# Editing an antibody against a TfoX/Sxy family protein

The target is a TfoX/Sxy family protein from Gammaproteobacteria.

Target sequence: MKLRDMKGLGPKTEQQLMAIGIQSPEDLKRIGAVPVFLQLQRTRGTAVSLNFLYALVGAIENKSWQEIAKTEKSRLIQELEGYKEFANHNQDGDSHFTW

Starting antibody Fv, numbered sequentially along each chain: VH: QVQLVQSGAEVKKPGSSVKVSCKASGGTSDFYLIIWVRQAPGQGLEWMGRILVLTDTTNYAQKFQGRVTITADKSTTTAYMELSSLRSEDTAVYYCARVELLSPTEIRLDWGQGTLVTVSS VL: DIQMTQSPSTLSASVGDRVTITCRASQSVSSYLAWYQQKPGKAPKLLIYKASTLYSGVPSRFSGSGSGTEFTLTISSLQPDDFATYYCQQIYRSPPTFGQGTKLEIK

Predicted complex (target, then binder):
């Protein structure tokens, strides 16, 4: 099974994922949608929309991105904010929760 | 699990530099920290610095500022710590560790095996 | 830098004992404190982070408590595998400094 064969993904999304080292559905599931989404945002130079995050989650869960947006948005935003906060706290050295 | 394998022990003269490598094996992403901690013989742990791989951002303990450089090569999943202007006080085991955020509240921390650097005339 | 001071420096105990190690910070670190175990010739192992969160795979006889400037690590019933050196580390502000260590020895 290829990345492009996952629900809601296609050849263009597969190319984007492979460019950052995500080679298979197994890689995407192992790393998780939120870390992958953040990695895409950092490397592409333009904002990647939240719809793309919902699509990655939908691919993993075999659901449409519209369904994910309706039922999981609040949880995913919380998760995204947690990952961003970790990055900010460990980027500047002046913030809490730094290793 | 992620395994961190460090480069081998080194013997160095005062005034020289050392570069220790830390290679991750096992599937990894760019969303983690690599930290460097050293331990002089019979002494405690001393934090040296870190790199946030996602943003390529470093922070160093003030004691090492100007002498330490931490880098990461994403293509080889290898981090490096270089310490210059070595002195006998720099004799220590140098550890790398990887801190990954698994969820907003949960982390994973993996250590390298340590690299002994001996600085003697 | 935030200074971390452990007490005692050395502790002698027997298997089965309840053991408490204390860590004091020179200023508040909220609950951002980690505890490590280290055996000779080995890398440290994380036991506890954020003062009281037990790290995955760590036996439940280990527990942590405290906030602000005073923290404790407790081993409820000491096992032979627990003789080691223990370090606290504040993870509140950079640089995330370690305590000087507590060596737990067999009596």
């Amino acid at each position: 099974m290829k990345l492009r064969d996952m629900k809601g993904l296609g050849p263009k999304t597969e190319q984007q994922l492979m460019a950052i080292g995500i080679q298979s559905p197994e890689d995407l599931k192992r790393i998780g949608a939120v870390p992958v989404f953040l990695q895409l945002q950092r490397t592409r130079g333009t904002a990647v929309s939240l719809n793309f995050l919902y699509a990655l989650v939908g691919a993993i869960e075999n659901k449409s991105w519209q369904e994910i947006a309706k039922t999981e948005k609040s949880r995913l935003i919380q998760e995204l904010e947690g990952y961003k906060e970790f990055a900010n706290h460990n980027q500047d050295g002046d913030s809490h929760f730094t290793w | 699990q992620v395994q961190l394998v460090q480069s081998g022990a080194e013997v160095k003269k005062p005034g020289s530099s050392v570069k220790v490598s830390c290679k991750a094996s096992g599937g990894t992403s760019d969303f983690y920290l690599i930290i460097w901690v050293r331990q002089a013989p019979g002494q405690g742990l001393e934090w040296m610095g870190r790199i946030l791989v996602l943003t390529d951002t470093t922070n160093y303990a003030q004691k090492f500022q100007g002498r330490v450089t931490i880098t990461a090569d994403k293509s080889t999943t290898t981090a490096y710590m270089e310490l210059s202007s070595l002195r006998s006080e720099d004799t220590a085991v140098y550890y790398c560790a990887r801190v990954e955020l698994l969820s907003p509240t949960e982390i994973r921390l993996d250590w390298g095996q340590g690299t002994l650097v001996t600085v003697s005339s | 830098d935030i200074q971390m001071t452990q007490s005692p420096s050395t502790l002698s105990a027997s298997v089965g004992d309840r053991v408490t190690i204390t860590c004091r910070a020179s200023q508040s670190v909220s609950s951002y404190l980690a505890w490590y175990q280290q055996k000779p010739g080995k890398a440290p192992k994380l036991l506890i982070y954020k003062a009281s969160t037990l790290y995955s795979g760590v036996p439940s006889r280990f527990s942590g408590s405290g906030s602000g400037t005073e923290f404790t690590l407790t081993i409820s019933s000491l096992q032979p595998d627990d003789f080691a050196t223990y370090y606290c580390q504040q993870i509140y502000r950079s640089p995330p400094t370690f305590g000087q260590g507590t060596k737990l020895e067999i009596k």

Every structure and outcome here is a model's prediction, not an experimental measurement.

## CDR-H2 and its partners in other loops

The first step changes heavy Thr55 to Tyr, in CDR-H2, where the threonine only grazes target Arg42 and Gln91. Computed binding goes up sharply, and this becomes the current lead. The tyrosine hydrogen-bonds to the backbone of target Pro35 and rests against Gln39, while heavy Leu54 picks up target Ile31. The long, hydroxyl-tipped ring probably reaches a helix that threonine could not.

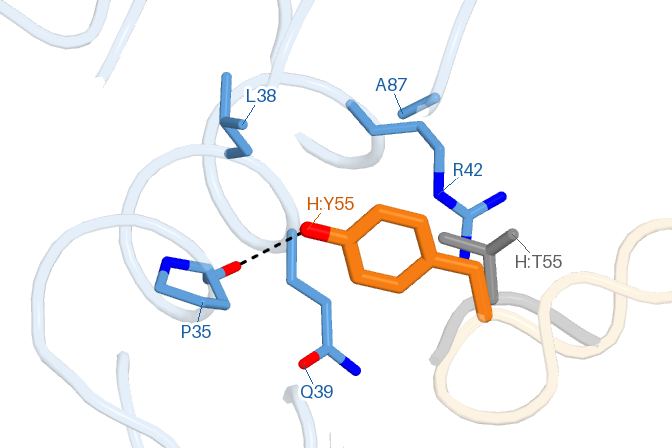
Heavy Thr55 to Tyr near target Pro35, Gln39 and Arg42, with the old side chain gray, the new one orange and the target blue. Only one of the repeated predictions is pictured each time, with dashes for its possible hydrogen bonds; the text follows the consensus of the predictions, so the two can differ.

Next come heavy Leu52 to Asp, Tyr55 to Phe and Leu101 to Thr. Leu52 touches target Ala87, Tyr55 holds Pro35 and Gln39, and Leu101, in CDR-H3, lies against Tyr83 and Phe86. The variant ranks far worse, and the model cannot place it reliably. Losing the hydroxyl and making two nonpolar contacts polar could each contribute.

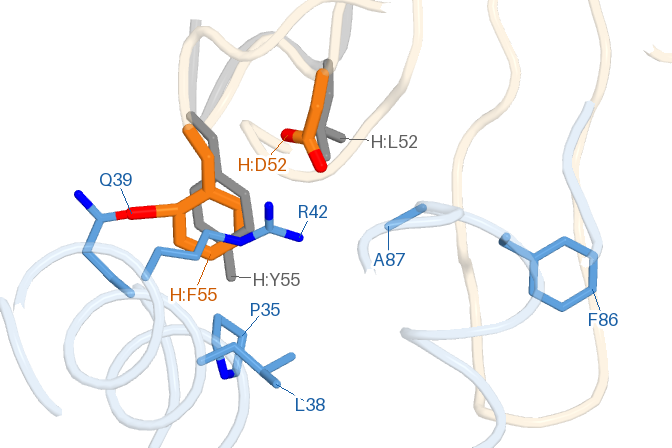
Heavy Tyr55 to Phe and Leu52 to Asp, with target Pro35, Gln39 and Ala87.

The following step combines heavy Arg50 to Ile, heavy Leu101 to Phe and light Tyr32 to Phe. Arg50 hydrogen-bonds to target Thr98, Leu101 meets Tyr83 and Phe86, and Tyr32 hydrogen-bonds to Glu85 while touching Phe97. The set is predicted to be strongly deleterious. No dependable pose emerges, perhaps because Ile50 and Phe32 cannot make the old hydrogen bonds.

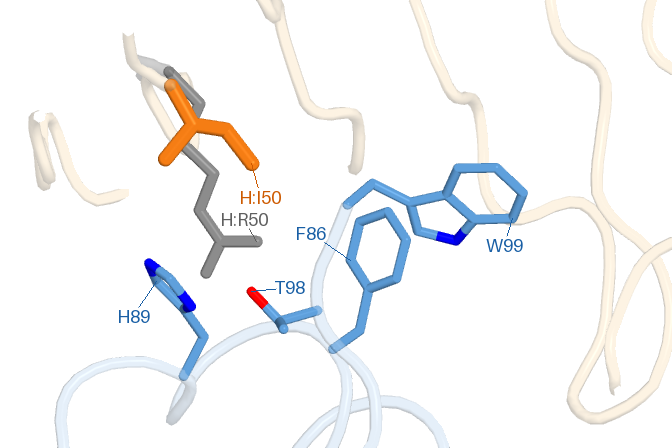
Heavy Arg50 to Ile near target Thr98 and Trp99.

Heavy Arg50 to Tyr then accompanies heavy Ile107 to Pro and light Ile91 to Met. Arg50 bonds to target Thr98 and both isoleucines touch Trp99, with Ile91 also meeting Phe97 and pairing backbones with Thr98. This design is far inferior by the score, and its placement is uncertain. All three edits disturb the grip on the target's tail, so the blame cannot be divided.

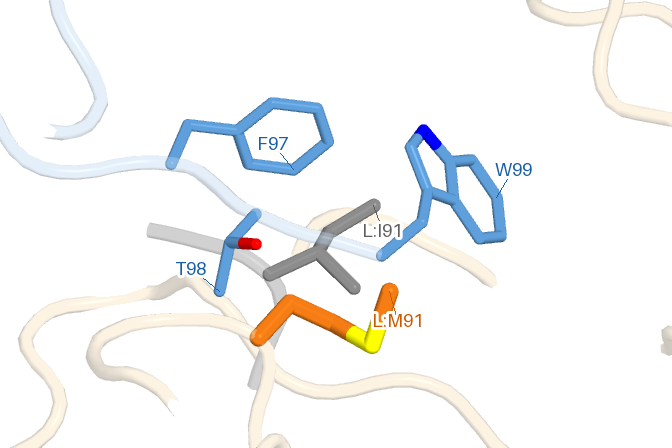
Light Ile91 to Met beside target Phe97, Thr98 and Trp99.

## Around target Ile31 and the tail

Heavy Leu54, the CDR-H2 residue against target Ile31, now changes to Val. Computed binding goes down. Valine only brushes target Arg42. Heavy Phe31 and Leu33 gain contacts, but Tyr55 loses target Pro35 and Gln39, and heavy Asp30 loses its salt bridge to target Arg30. Leucine's fit seems to help position its neighbors.

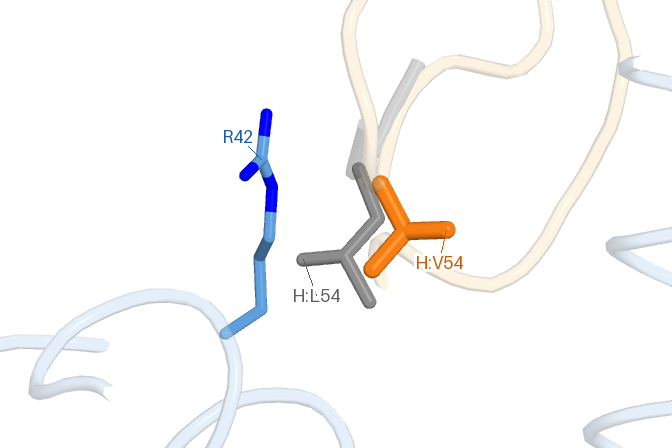
Heavy Leu54 to Val near target Arg42.

Another step joins heavy Leu54 to Tyr, heavy Val99 to Asn and light Tyr49 to Val. Leu54 contacts target Ile31, Val99 touches Phe86 and Trp99, and the framework Tyr49 also touches Trp99. Together they are expected to reduce affinity greatly. Tyr54 adds target Pro35 and a hydrogen bond to Gln39, and Asn99 keeps valine's partners. However, light Val49 hardly reaches target Trp99, and heavy Leu109 and light Leu46 lose it. A looser, more polar pocket for the tryptophan may outweigh the gains.

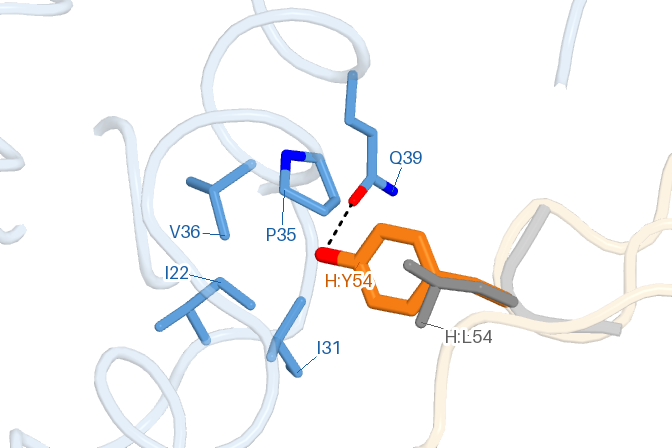
Heavy Leu54 to Tyr with target Ile31, Pro35 and Gln39.

Heavy Ile35 to Gln, heavy Leu52 to Phe and light Arg93 to His follow. Leu52 rests on target Ala87, while Ile35 only skims Trp99, and Arg93 skims Ser95 and Thr98. The result ranks worse. Phe52 adds target Phe86, and the other two stay marginal. Heavy Arg50 and Asn59 gain contacts with the tail, but heavy Trp47 and light Ala34 let go of target Trp99. The contacts do not single out a cause.

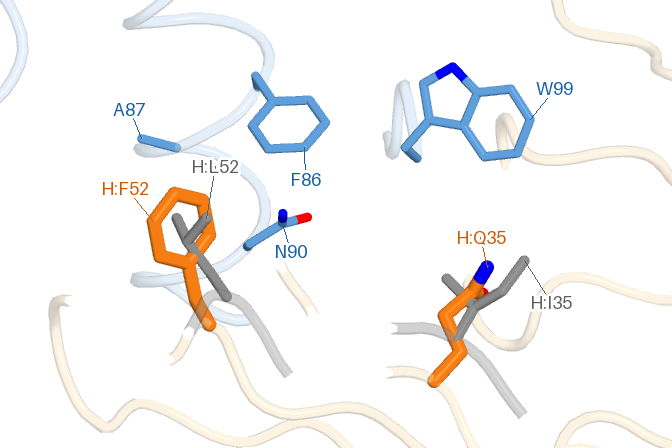
Heavy Leu52 to Phe and Ile35 to Gln, with target Phe86, Ala87 and Trp99.

In CDR-H1, heavy Asp30 to Ile replaces a residue that forms a salt bridge with target Arg30 and touches Ile31. The edit is predicted to be deleterious. Isoleucine meets target Ile31 and Gln39 but cannot pair with a charge. Despite some new contacts nearby, heavy Leu54 loses target Ile31, and Tyr55 loses Pro35 and Gln39. The salt bridge may hold this edge in register.

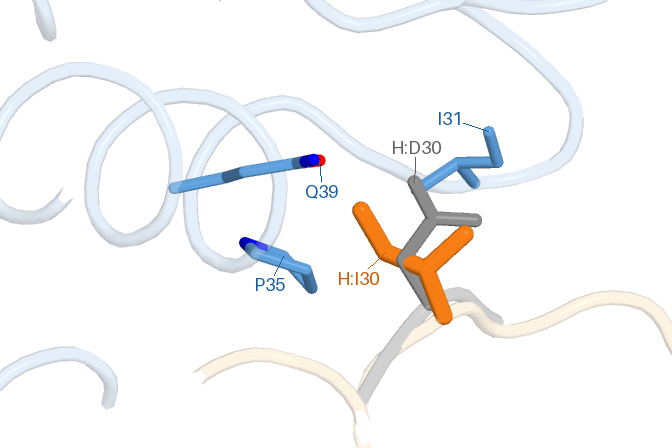
Heavy Asp30 to Ile with target Ile31, Pro35 and Gln39.

Heavy Leu54 to Phe puts a ring where leucine meets target Ile31. It is inferior by the score. The ring keeps target Ile31 and adds Pro35 and Gln39, so the contacts do not explain the decline. Touching more of the target is evidently no guarantee of a better design.

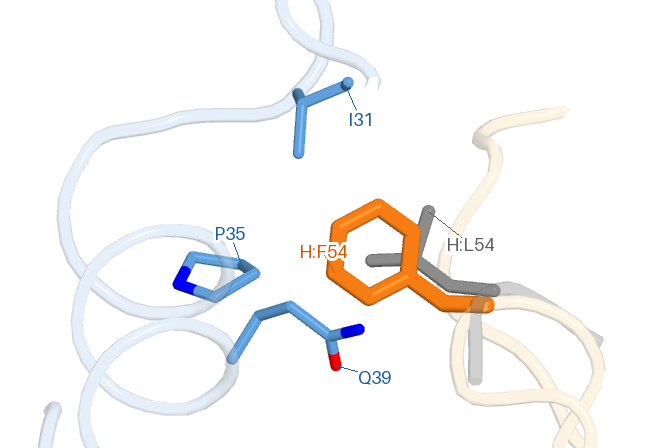
Heavy Leu54 to Phe with target Ile31, Pro35 and Gln39.

## The aromatic residues of the helix and tail

Heavy Leu101 to Ile alters the CDR-H3 side chain lying against target Tyr83 and Phe86. Computed binding falls steeply, and the model finds no convincing pose. The two residues are isomers, but isoleucine branches closer to the backbone, so this site probably depends on leucine's exact shape. That would also fit the earlier variants carrying Thr or Phe here.

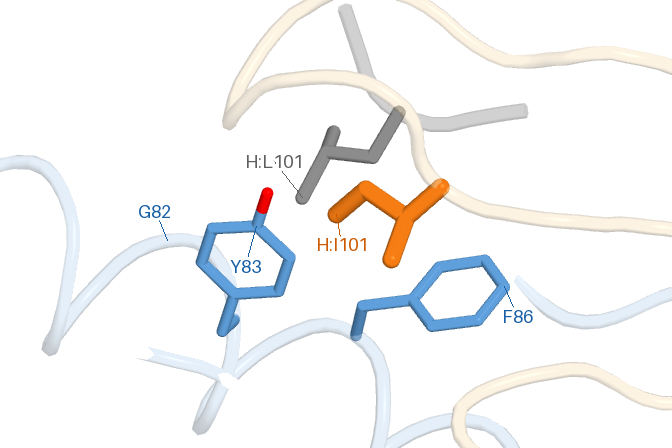
Heavy Leu101 to Ile beside target Tyr83 and Phe86.

In CDR-L3, light Ile91 to Val shortens a residue that touches target Phe97 and Trp99 and shares a backbone hydrogen bond with Thr98. The edit is predicted to be neutral, and the current lead stays. Valine gives up target Phe97 but keeps Trp99 and the backbone bond, which may be the more important contacts.

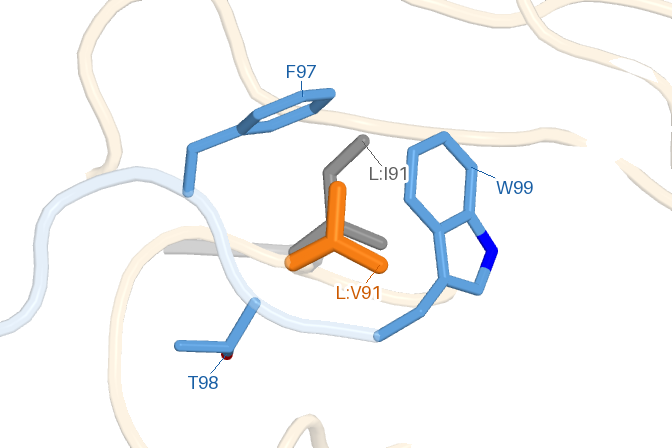
Light Ile91 to Val beside target Phe97, Thr98 and Trp99.

Heavy Phe31 to Tyr adds a hydroxyl to the CDR-H1 ring that contacts target Pro35, Tyr83 and Phe86. The design ranks worse. Tyrosine retains those partners and hydrogen-bonds to the backbone of target Tyr83, while light Tyr92 loses target His96. The new bond may not repay the cost of putting a polar group among nonpolar ones.

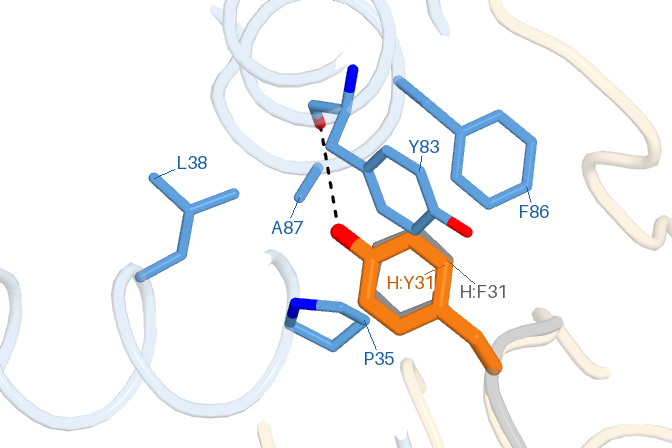
Heavy Phe31 to Tyr among target Pro35, Tyr83 and Phe86.

## The rim of the heavy chain

Heavy Asp30 to Glu, Asn59 to Asp and Pro104 to Trp arrive together. Asp30 pairs with target Arg30 and touches Ile31, Asn59 has no lasting contact, and Pro104 sits against Gln78 and Glu79. Computed binding is essentially unchanged, and the edits are not kept. Glu30 preserves the salt bridge, Asp59 stays clear of the target, and Trp104 meets the same residues as proline. These positions appear to allow some latitude.

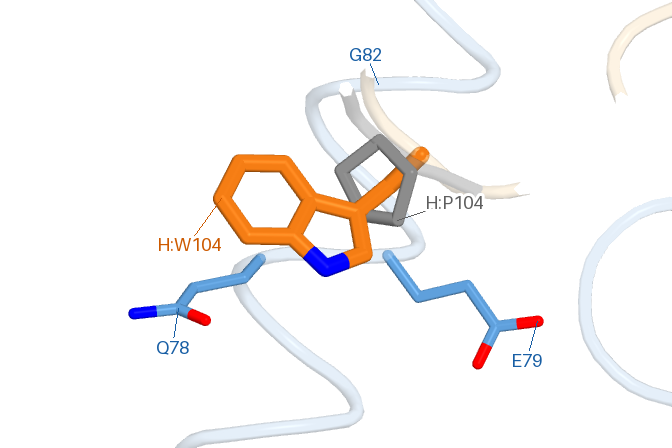
Heavy Pro104 to Trp beside target Gln78 and Glu79.

The next step makes heavy Arg50 to Ser, Leu54 to Tyr and Pro104 to His. The old residues respectively bond to target Thr98, touch Ile31, and meet Gln78 and Glu79. The combination is expected to reduce affinity. Tyr54 again adds target Pro35 and a bond to Gln39, and heavy Leu52 gains target Phe86. But Ser50 only grazes target His89 and Trp99, His104 keeps just Gln78, and light Tyr32 loses its packing against Glu85. The missing arginine bond is one plausible cause.

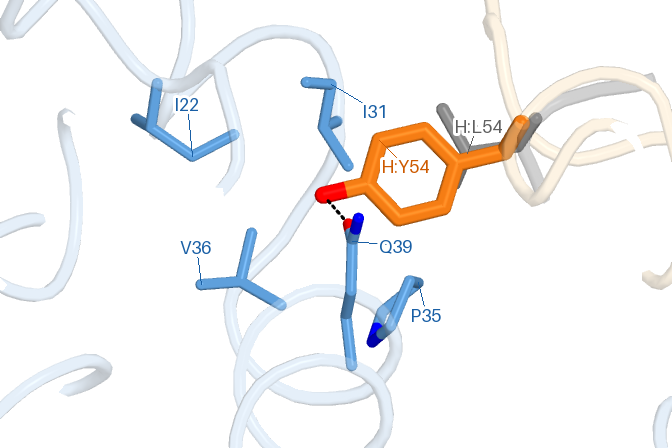
Heavy Leu54 to Tyr near target Ile31, Pro35 and Gln39.

## Around target Phe86 and Trp99

Heavy Leu33 to His comes with light Tyr49 to Asp and light Gln89 to Met. Leu33 touches target Phe86, Tyr49 lies against Trp99, and Gln89 scarcely reaches Trp99. The variant is superior by the score and becomes the current lead, carrying all three edits forward.

His33 keeps target Phe86 and hydrogen-bonds to its backbone. Met89 settles against Trp99, while Asp49 makes no steady contact. Heavy Arg50 gains target Phe97 and bonds to the backbone of Thr98 and Trp99, as heavy Trp47 and light Pro96 lose the tryptophan. The tail seems to reseat, with flexible, nonpolar methionine suiting the indole ring, though no edit can be credited alone.

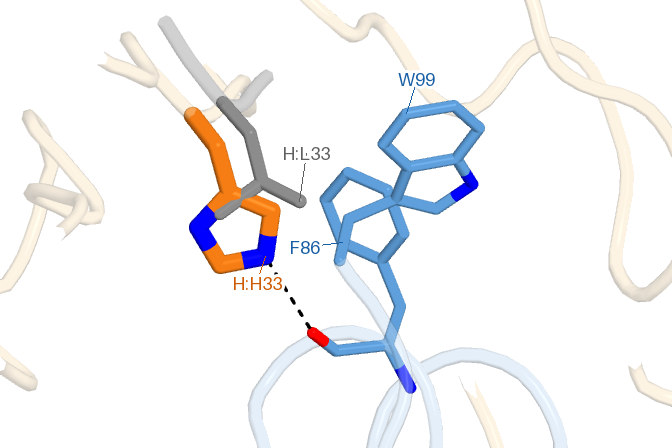
Heavy Leu33 to His with target Phe86 and Trp99.

Heavy Val99 to Gly strips away a CDR-H3 side chain that touches both target Phe86 and Trp99. This is predicted to be highly deleterious, and no trustworthy pose results. Glycine probably leaves a gap between the rings and loosens the loop. Like the earlier Asn, it lacks valine's nonpolar bulk.

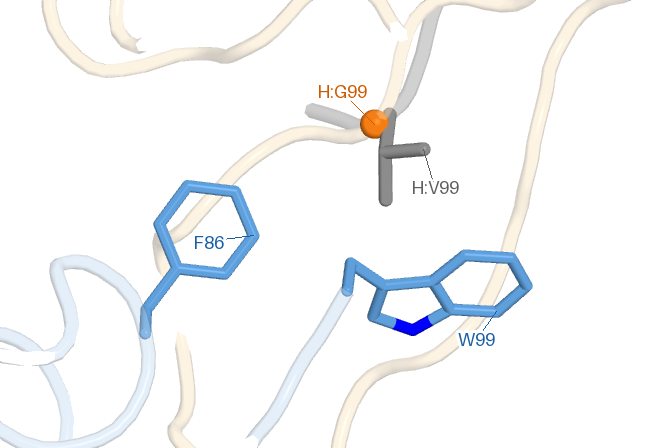
Heavy Val99 to Gly near target Phe86 and Trp99.

Heavy Phe31 to Pro, Arg50 to Lys and Tyr55 to Asp come next. Phe31 contacts target Pro35, Tyr83 and Phe86. Arg50 touches Phe97 and Trp99 and bonds to the tail's backbone, and Tyr55 engages Pro35, Gln39 and Arg42. The design ranks much worse, with no reliable placement. Losing both rings could account for this, and lysine keeps the charge without arginine's broad hydrogen-bonding group.

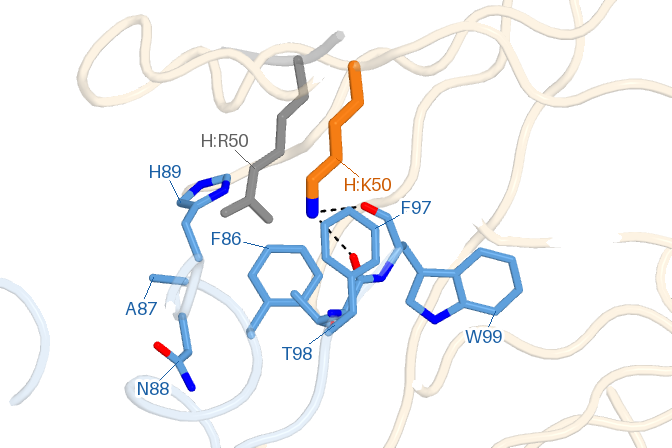
Heavy Arg50 to Lys near target Phe97, Thr98 and Trp99.

Heavy Phe31 to Met is then combined with heavy Arg50 to Thr and light Tyr32 to Lys. Phe31 sits among target Pro35, Tyr83 and Phe86, Arg50 holds the tail, and Tyr32 bonds to Glu85 and touches His96. Computed binding drops a long way, and the pose is unresolved. Threonine is probably too short to stand in for arginine, though the lost rings may matter as much.

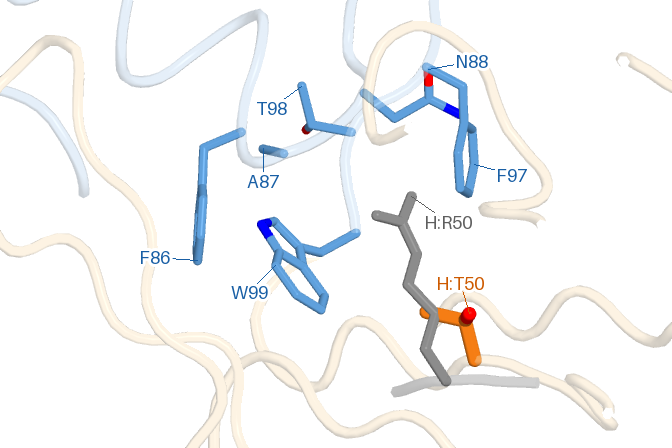
Heavy Arg50 to Thr near target Phe97, Thr98 and Trp99.

## What this target wants

The best design carries heavy Thr55 to Tyr, heavy Leu33 to His, light Tyr49 to Asp and light Gln89 to Met. It ranks far better than the start, and its predicted interface is moderately confident.

Final sequence: VH: QVQLVQSGAEVKKPGSSVKVSCKASGGTSDFYHIIWVRQAPGQGLEWMGRILVLYDTTNYAQKFQGRVTITADKSTTTAYMELSSLRSEDTAVYYCARVELLSPTEIRLDWGQGTLVTVSS VL: DIQMTQSPSTLSASVGDRVTITCRASQSVSSYLAWYQQKPGKAPKLLIDKASTLYSGVPSRFSGSGSGTEFTLTISSLQPDDFATYYCMQIYRSPPTFGQGTKLEIK

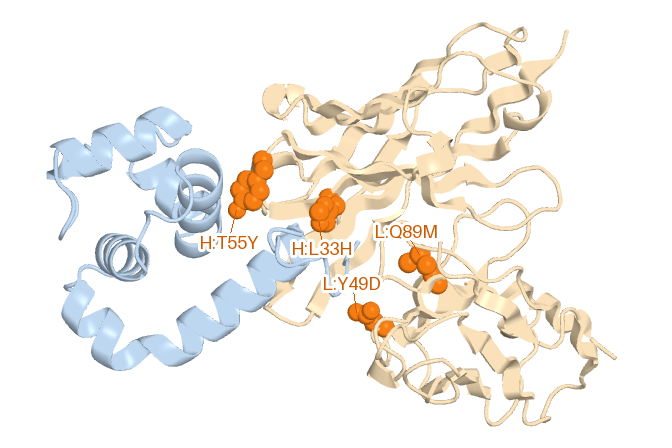
The whole final complex, with the target pale blue, the binder pale orange and the changed side chains as orange spheres.

Along the target's Arg30 to Arg42 stretch, the predictions favor Tyr at heavy 55, reaching the Pro35 backbone, Leu at heavy 54 against Ile31, and an acidic residue at heavy 30 facing Arg30.

Around target Tyr83 and Phe86, they favor closely fitted nonpolar side chains: heavy Phe31, Val99 and Leu101. Heavy His33 and light Tyr32 supply hydrogen bonds to target Phe86 and Glu85, though neither was tested alone.

For the tail, they favor a nonpolar pocket around target Trp99, built from heavy Val99, Ile107 and Leu109, light Met89, and Ile or Val at light 91. Heavy Arg50 bonds to the tail's backbone, and every variant replacing it ranks worse, always alongside other edits.

The predictions argue against reshaping heavy Leu101, emptying heavy position 99, removing the charge at heavy 30, or enlarging heavy Leu54 or Phe31 just to add contacts.